Designing a small helical binder for a Clostridium RICIN domain-containing protein

The target is a RICIN domain-containing protein from Clostridium, possibly one domain of it: MKKLLTSFILLTSFIFGGVSTQAFATEQIQSTNAYCIQSKHSGKVFDVMHASTDNYVSVIQFDPNGNDNQKFEIIPANEEFGYYYIQAKHSGKYLTITSTNNLTPIVQMQSLETPTEKDCQKFKLISVPGNNEYYYIQAKHSGKYLTILGESMDSTIPIVQYYFTGRDSQMFRFTSN

The starting design, a 63-residue minibinder, is the first baseline: MDEELVEELVDYMRVHPGSREGFRKYARAFIKQLEIFPDPEIIASLESIKQRFAEVFRNFDES

In silico complex, binder last:
């Protein structure tokens, strides 16, 4: 938590205010630092449904259970500063949104090859103003935000993209456990 | 509304919920999202989307 928050704060500050990304250089993108992505709204975490390793498998919210299908690596997109790939630990696949429409659900997919296709796998992490623990997660290709559908408290509810609302259902934190 | 969006959502619904209860939760959350934060294009196609939801729901009872 503290190490990841420090890296994100320094990176996002550099994006917003020109602060150096040197602290992000201590990021352990190749380490065992896989994170749960936890909703501020529900307290539930991102979960690749059924721990499947297939393409097009849905990402839902679910109660934390410690399994690798709830753990993600946050990987800087070397080709484009300020963007990240989000890779599921259990499958090695990447969170992907294949459409620009509201309500498009997030799935896991193999790494895509062309620059345009890779944009569907890139996300920006935006620190919530006044709350340094939480982030909005913005899809690059659509400009939309990862959202807990319907502000639901239920398990198995899909993570979707939606226009910016600023609600807790669009706020997430990255936790080590 | 774009038929492409409806088809995408229906394709997702065919594989995602895994159970009748899961589908019911999804459909409720889908409608609630639009009630709280409207999207006029999706709302314009909502009856078509609801009809496709009903088709998926019936098939879950057979799965």
């Amino acid at each position: 938590m503290k190490k990841l928050l420090t890296s994100f704060i320094l990176l996002t500050s550099f994006i917003f205010g020109g602060v150096s990304t040197q602290a992000f250089a201590t990021e352990q993108i190749q380490s065992t630092n896989a994170y749960c992505i936890q909703s501020k709204h529900s307290g539930k975490v991102f979960d690749v449904m059924h721990a499947s390793t297939d393409n097009y498998v849905s990402v839902i919210q679910f109660d934390p259970n410690g399994n690798d299908n709830q753990k993600f690596e946050i990987i800087p997109a070397n080709e484009e500063f300020g963007y990240y790939y989000i890779q599921a630990k259990h499958s090695g696949k990447y969170l992907t949104i294949t459409s620009t429409n509201n309500l498009t659900p997030i799935v896991q997919m193999q790494s895509l090859e062309t620059p345009t296709e890779k944009d569907c796998q890139k996300f920006k992490l935006i620190s919530v103003p006044g709350n340094n623990e939480y982030y909005y997660i913005q899809a690059k290709h659509s400009g939309k935000y990862l959202t807990i559908l319907g502000e639901s408290m239920d398990s198995t509810i899909p993570i979707v993209q939606y226009y910016f609302t600023g609600r807790d259902s669009q706020m997430f934190r990255f936790t080590s456990n | 509304m774009d038929e492409e969006l409806v088809e995408e959502l229906v394709d997702y619904m065919r594989v995602h919920p895994g159970s009748r209860e899961g589908f019911r939760k999804y459909a409720r959350a889908f409608i609630k999202q639009l009630e709280i934060f409207p999207d006029p294009e999706i709302i314009a196609s909502l009856e078509s989307i609801k009809q496709r939801f009903a088709e998926v729901f019936r098939n879950f009872d057979e799965s």

The site spans target strands bearing Ser58, Pro158 and Tyr162, and loops around Leu103, Leu149 and Tyr163. The binder's first helix lies against Ser58, Leu103 and Pro105 of the target. Its second helix meets target Leu103, Leu149, Gly150 and Asp154, and the loop that follows reaches target Tyr162 and Tyr163. Nothing is measured in a lab: every structure and effect here is a computed prediction.

The first design combines E8F, K32R and I42A, and predicted affinity is about unchanged. In the first helix, Phe8 gives up a hydrogen bond to target Ser99 and only grazes Pro105. In the loop, Ala42 loses most of isoleucine's contact with target Asn102 and Leu103. Arg32, in the second helix, adds a hydrogen bond to the backbone of target Gly150. These changes may cancel or may each matter little, and none is kept.

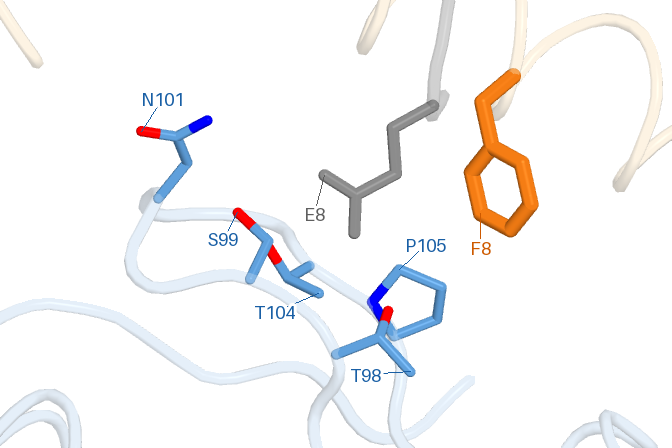
E8F near target Ser99 and Pro105, with the old side chain gray, the new one orange and target residues blue. Throughout, dashed lines are the polar contacts of just the one model drawn; some don't hold up in repeat predictions, and the text doesn't count them.

Q33E, in the second helix, also leaves predicted binding about level. Glutamate is nearly the same shape as glutamine, and it preserves both the packing against target Leu103, Leu149, Gly150 and Tyr162 and the hydrogen bond to the Gly150 backbone. The baseline retains Gln33.

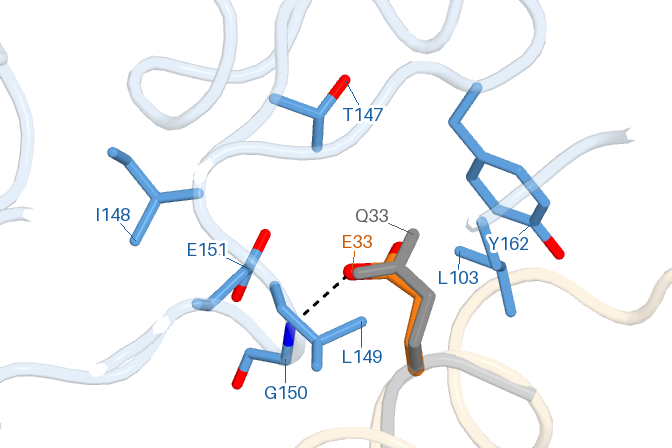
Q33E among target Leu103, Leu149, Gly150 and Tyr162.

Together, K32H, L34D and F37H are predicted to destabilize the complex greatly. No reliable bound arrangement emerges, so only the old contacts offer clues. Asp34 puts a charge where leucine touches the nonpolar target Leu103, while His37 replaces a phenyl ring resting on target Tyr162, Tyr163, Thr165 and Arg167. Either could be costly, as could His32, and all are discarded.

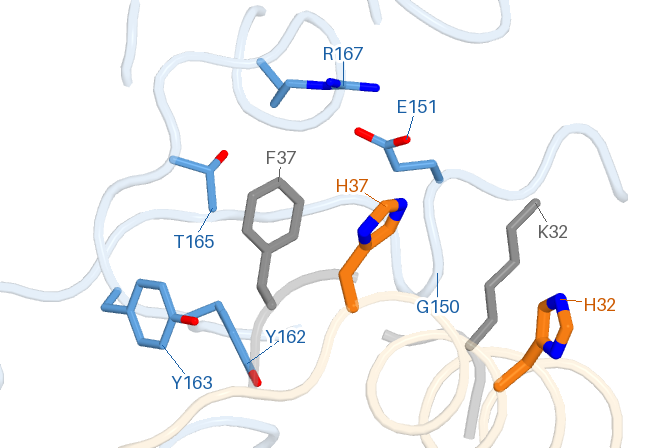
F37H and K32H overlaid on the baseline pose, near target Gly150, Tyr162 and Tyr163.

With F37M, predicted affinity falls. Met37 keeps the loop's backbone hydrogen bonds to target Tyr162 and Tyr163 but no longer packs against Tyr162 or Arg167. The binder shifts, and its first helix loses hydrogen bonds to target Ser58 and Ser99. The side chain at position 37 thus seems to influence how the whole binder sits. Phe37 stays.

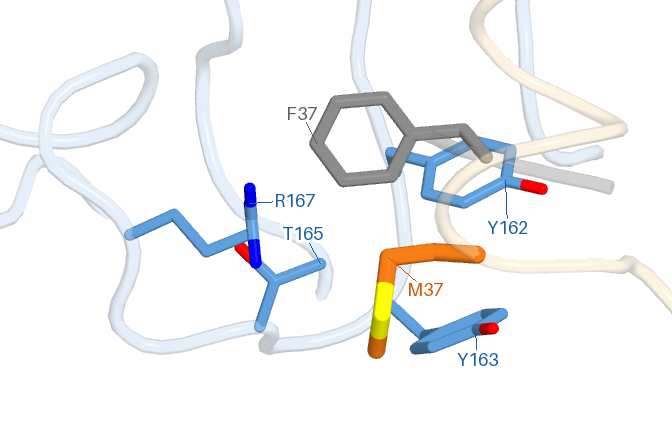
F37M near target Tyr162, Tyr163 and Arg167, with the old binder overlaid on the new pose.

The neighboring substitution P38L is predicted to weaken binding severely. In the baseline, the backbone of Pro38 hydrogen bonds to target Tyr163; with leucine, the binder cannot be placed with confidence. Proline's ring restricts the backbone and may hold this loop in a shape that fits the target. It is retained.

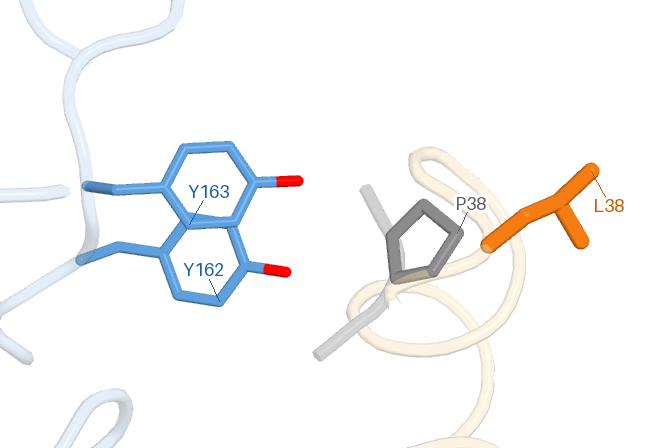
P38L beside target Tyr162 and Tyr163.

Predicted affinity falls with Q33S. Serine still touches target Leu103 and hydrogen bonds to the Gly150 backbone, but the packing against Leu149, Gly150 and Tyr162 disappears. The hydrogen bond alone is apparently not enough, and the baseline keeps the longer glutamine that fills this space.

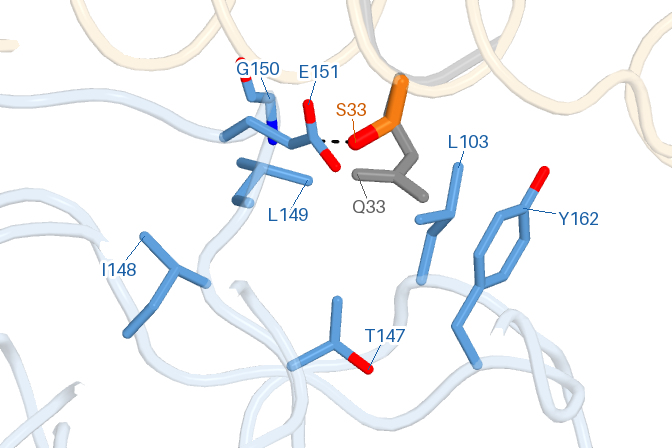
Q33S with target Leu103, Leu149, Gly150 and Tyr162.

R28N, in the second helix, makes little difference to predicted binding. Arg28 forms a salt bridge with target Asp154, whereas the short, neutral asparagine makes no lasting contact. Such ion pairs often contribute little when water competes for both charges, which may be the case here. The baseline stands.

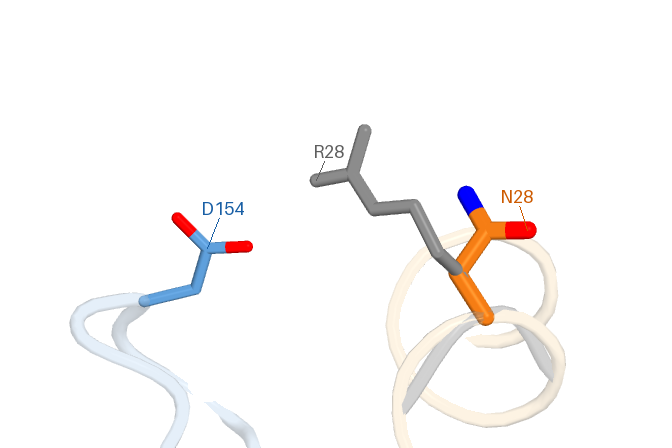
R28N and target Asp154.

Y26W, in the same helix, is predicted to strengthen binding. Tyr26 lies against target Leu149 and Pro158. Tryptophan keeps the Pro158 contact, reaches target Met49, Ile60 and Thr156, and hydrogen bonds to the Thr156 backbone. Its larger ring system, with an NH donor, seems to suit a nonpolar patch edged by backbone. Binder Lys25 also gains contacts with target Ser155 and Ile157. This design becomes the baseline.

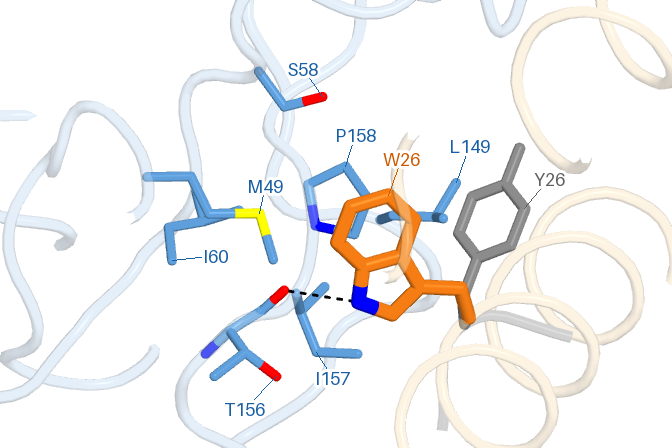
Y26W among target Met49, Ile60, Thr156 and Pro158.

The next design carries K25N, A29M and L34Y, all in the second helix, and predicted affinity falls sharply. In the baseline, Lys25 contacts target Asp154, Ser155 and Ile157, Ala29 touches target Leu149, and Leu34 touches target Leu103. Lost reach or added bulk could be responsible, but with no dependable structure the cause stays open. The design is dropped.

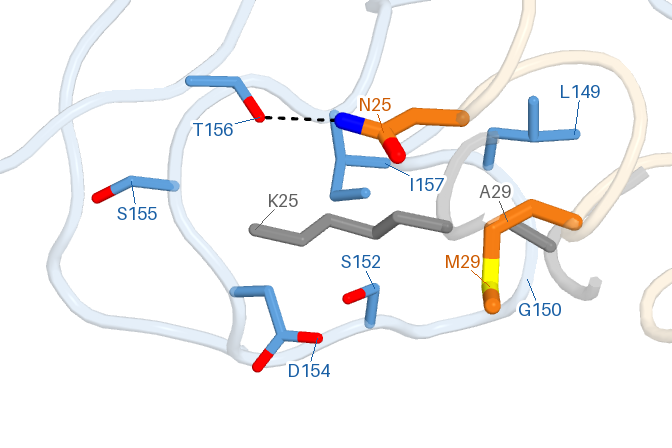
K25N and A29M near target Leu149, Asp154 and Ile157.

Combining G22N, Q33E and D39E leaves the predicted stability of the complex about the same. Asn22, in the second helix, makes a hydrogen bond to target Thr156 where glycine has no steady contact, and Glu33 again mimics glutamine. In the loop, Glu39 trades a hydrogen bond to target Asn102 for contact with Tyr163. None is carried forward.

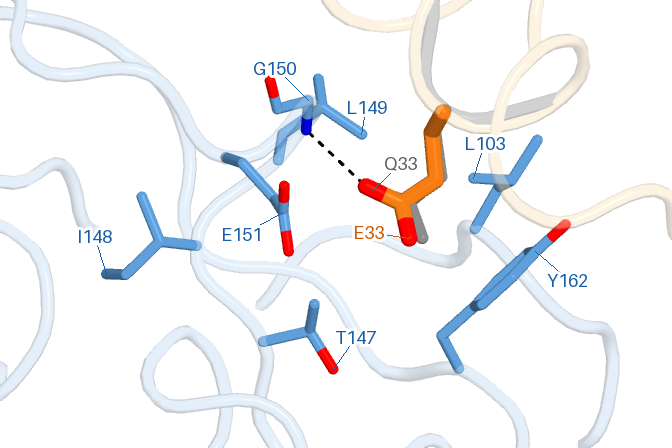
Q33E near target Leu103, Gly150 and Tyr162.

G22N alone is predicted to destabilize the complex. The hydrogen bond to target Thr156 forms again, but the binder moves: Lys25 loses target Ser155 and Ile157, and Trp26 loses target Ile60. A new bond can apparently cost more than it supplies. The contacts do not reveal why the previous combination tolerates asparagine. Gly22 remains.

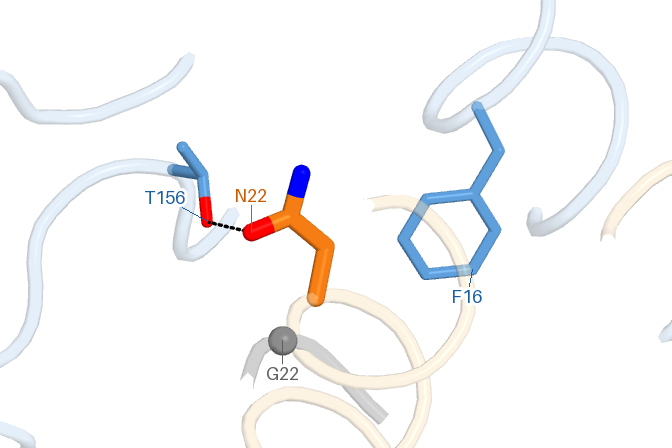
G22N with target Phe16 and Thr156, the old binder overlaid on the new pose.

With F30Y, K32R and F37D, predicted affinity holds roughly steady. Tyr30, in the second helix, keeps target Leu103 and Leu149 but loses Val160, and Arg32 rests on target Gly150 as lysine does. Asp37 preserves the backbone hydrogen bonds and the packing with both target Tyr162 and Tyr163, and forms a salt bridge with Arg167. That pairing may compensate for the missing ring. The baseline is unchanged.

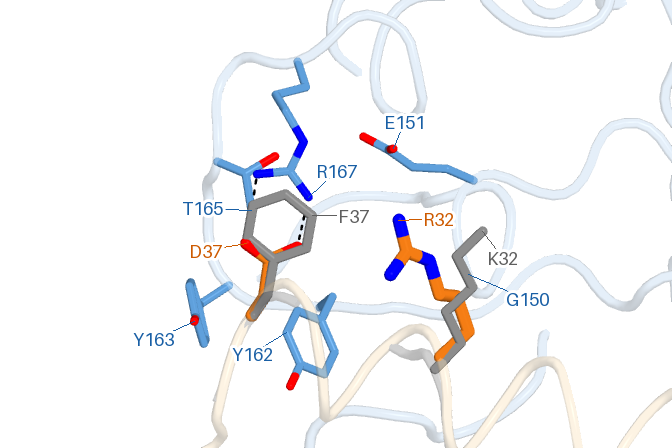
F37D and K32R near target Gly150, Tyr162, Tyr163 and Arg167.

A design with F30Y, F37L and P38G is predicted to weaken binding. Tyr30 adds a hydrogen bond to the backbone of target Leu103, but Leu37 touches only target Tyr163 and Thr165, and Gly38 makes no lasting contact. The loop's backbone hydrogen bonds to both target tyrosines vanish. A loosened loop is a plausible cause, although the substitutions are not separated here. None is kept.

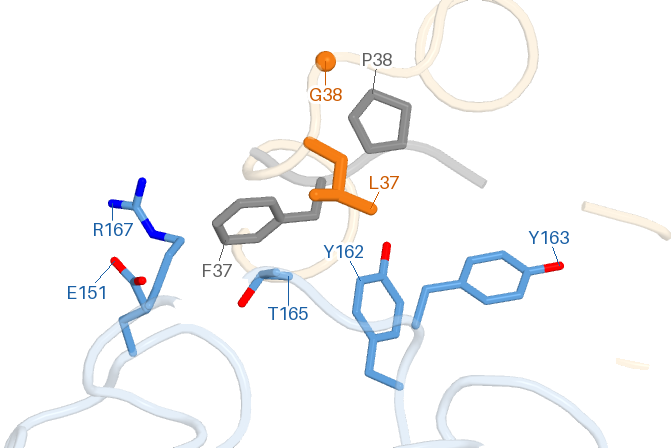
F37L and P38G beside target Tyr162, Tyr163 and Thr165.

L5F, Y12F and A29F together are predicted to stabilize the complex. In the first helix, Phe5 lies against target Asn101, Leu103 and Thr104, a loop that leucine only brushes in the baseline. Phe12 gives up tyrosine's hydrogen bond to target Ser58, still touches Ser58 and Pro105, and adds Tyr56 and Val107. In the second helix, Ala29 reaches only target Leu149, whereas Phe29 also covers Gly150, Ser152, Asp154 and Ile157. Broader packing probably explains the gain, though no single ring can be credited. All three enter the baseline.

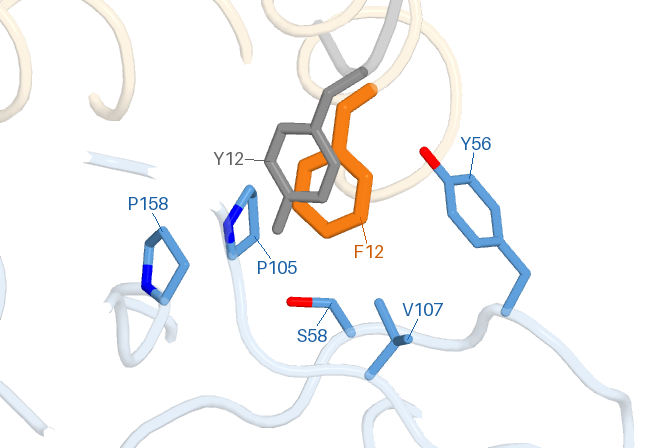
Y12F among target Tyr56, Ser58, Pro105 and Val107.

K32R by itself has no appreciable effect on predicted affinity. Arginine keeps lysine's contact with target Gly150 and adds a hydrogen bond to its backbone. The cost of ordering a long, flexible side chain may offset that bond. Lys32 stays.

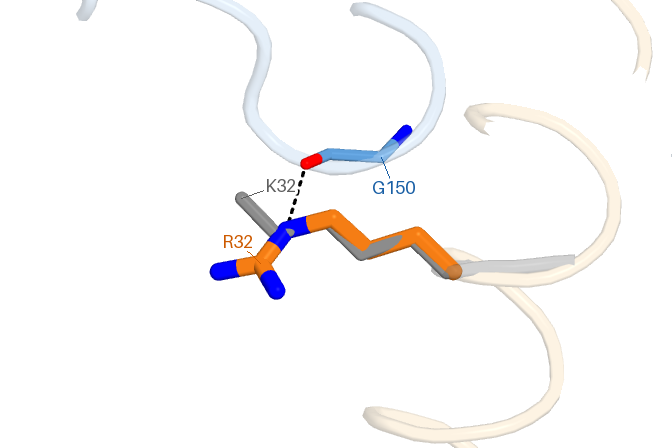
K32R beside target Gly150.

Q33E, tried on the present baseline, is predicted to weaken binding greatly. Gln33 still sits among target Leu103, Leu149, Gly150 and Tyr162, yet the glutamate version yields no trustworthy complex. Glutamine's contacts do not explain the contrast with earlier designs. Perhaps binder Phe29, now covering the same target loop, makes a charge harder to accommodate. Glutamine is retained.

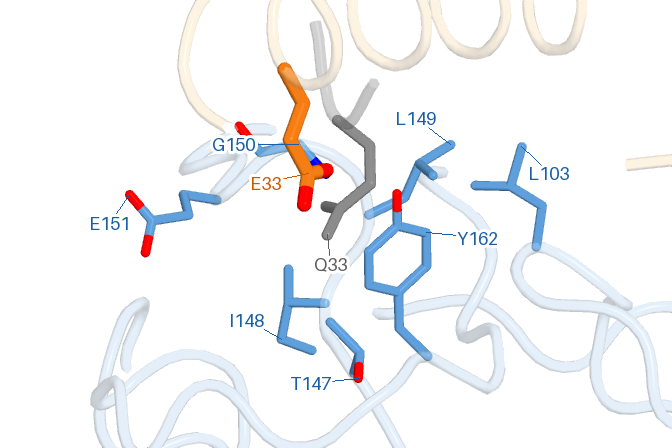
Q33E overlaid on the baseline pose, with target Leu103, Leu149, Gly150 and Tyr162.

Predicted binding is about the same after H16T, in the first helix. His16 hydrogen bonds to the backbone of target Tyr56 and Ser58 and lies against Val57, while the shorter threonine only skims the surface. Those histidine contacts appear dispensable, but the substitution brings no gain and is not adopted.

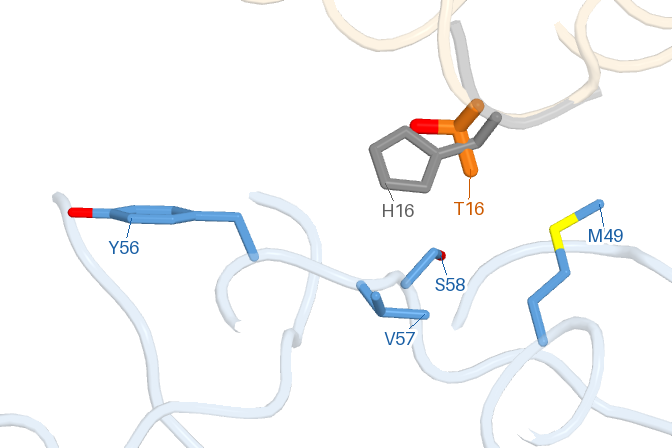
H16T near target Met49, Tyr56, Val57 and Ser58.

With F37H alone, predicted affinity falls steeply. Phe37 spans target Glu151, Tyr162, Tyr163, Thr165 and Arg167, and the histidine design finds no convincing placement. Histidine may offer neither phenylalanine's broad nonpolar face nor aspartate's charge pairing with target Arg167. This substitution could also account for the earlier loss alongside K32H and L34D. Phe37 is kept.

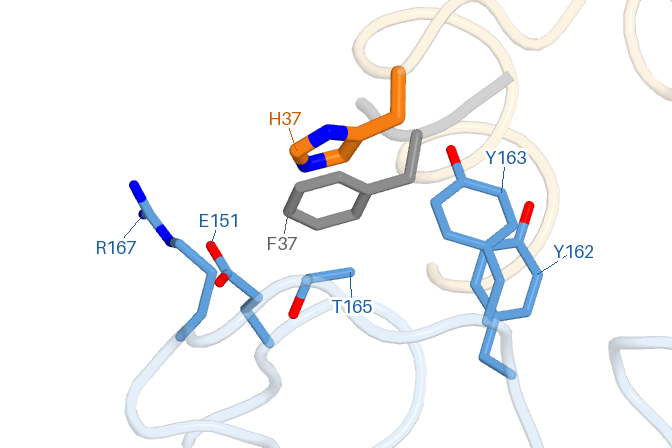
F37H overlaid on the baseline pose, near target Tyr162, Tyr163 and Arg167.

F12L is predicted to destabilize the complex. Of the target residues under Phe12, leucine reaches only Pro105, leaving Tyr56, Ser58 and Val107. Binder Leu9 also loses its contact with target Leu103. Being nonpolar seems insufficient here without the breadth of an aromatic ring, and the baseline stands.

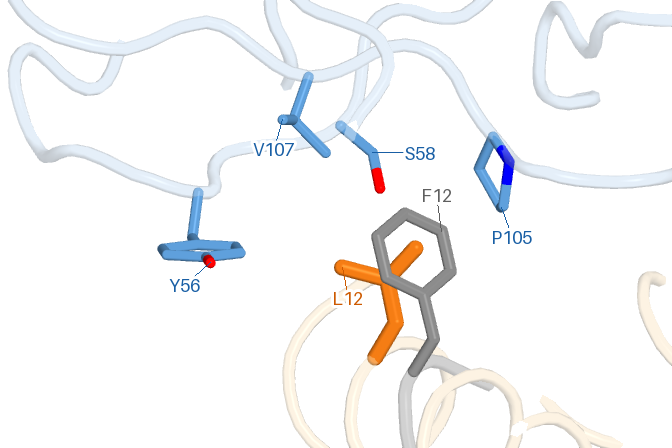
F12L with target Tyr56, Ser58, Pro105 and Val107.

The best design overall carries L5F, Y12F, Y26W and A29F, has a confidently modelled interface, and is predicted to bind far more strongly than the start: MDEEFVEELVDFMRVHPGSREGFRKWARFFIKQLEIFPDPEIIASLESIKQRFAEVFRNFDES

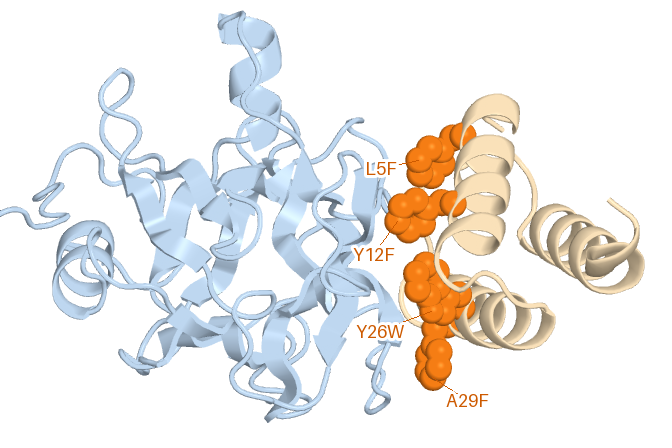
The final complex, with the target pale blue, the binder pale orange and side chains that differ from the start as orange spheres.

Against this target, the predictions favor broad aromatic packing from both binder helices. The clearest cases are Trp26, against target Met49, Ile60 and Pro158, and a ring at position 12, over target Ser58 and Pro105. Phe5 and Phe29 extend the packing, though their benefit is seen only jointly with Y12F. Binder position 33 favors glutamine, long enough to span target Leu103, Leu149 and Tyr162. The binder loop favors Phe37 and Pro38, with its backbone bonded to target Tyr162 and Tyr163; Asp37 is tolerated in one combination.

The predictions argue against histidine or methionine at binder position 37, replacing Pro38, serine at 33, leucine at 12, and asparagine at 22 on its own. Glutamate at 33 is tolerated early but should be avoided once the three added phenylalanines are present. Polar contacts at positions 16, 28 and 32 barely move predicted affinity, so close packing and a well-seated loop deserve priority over extra hydrogen bonds there.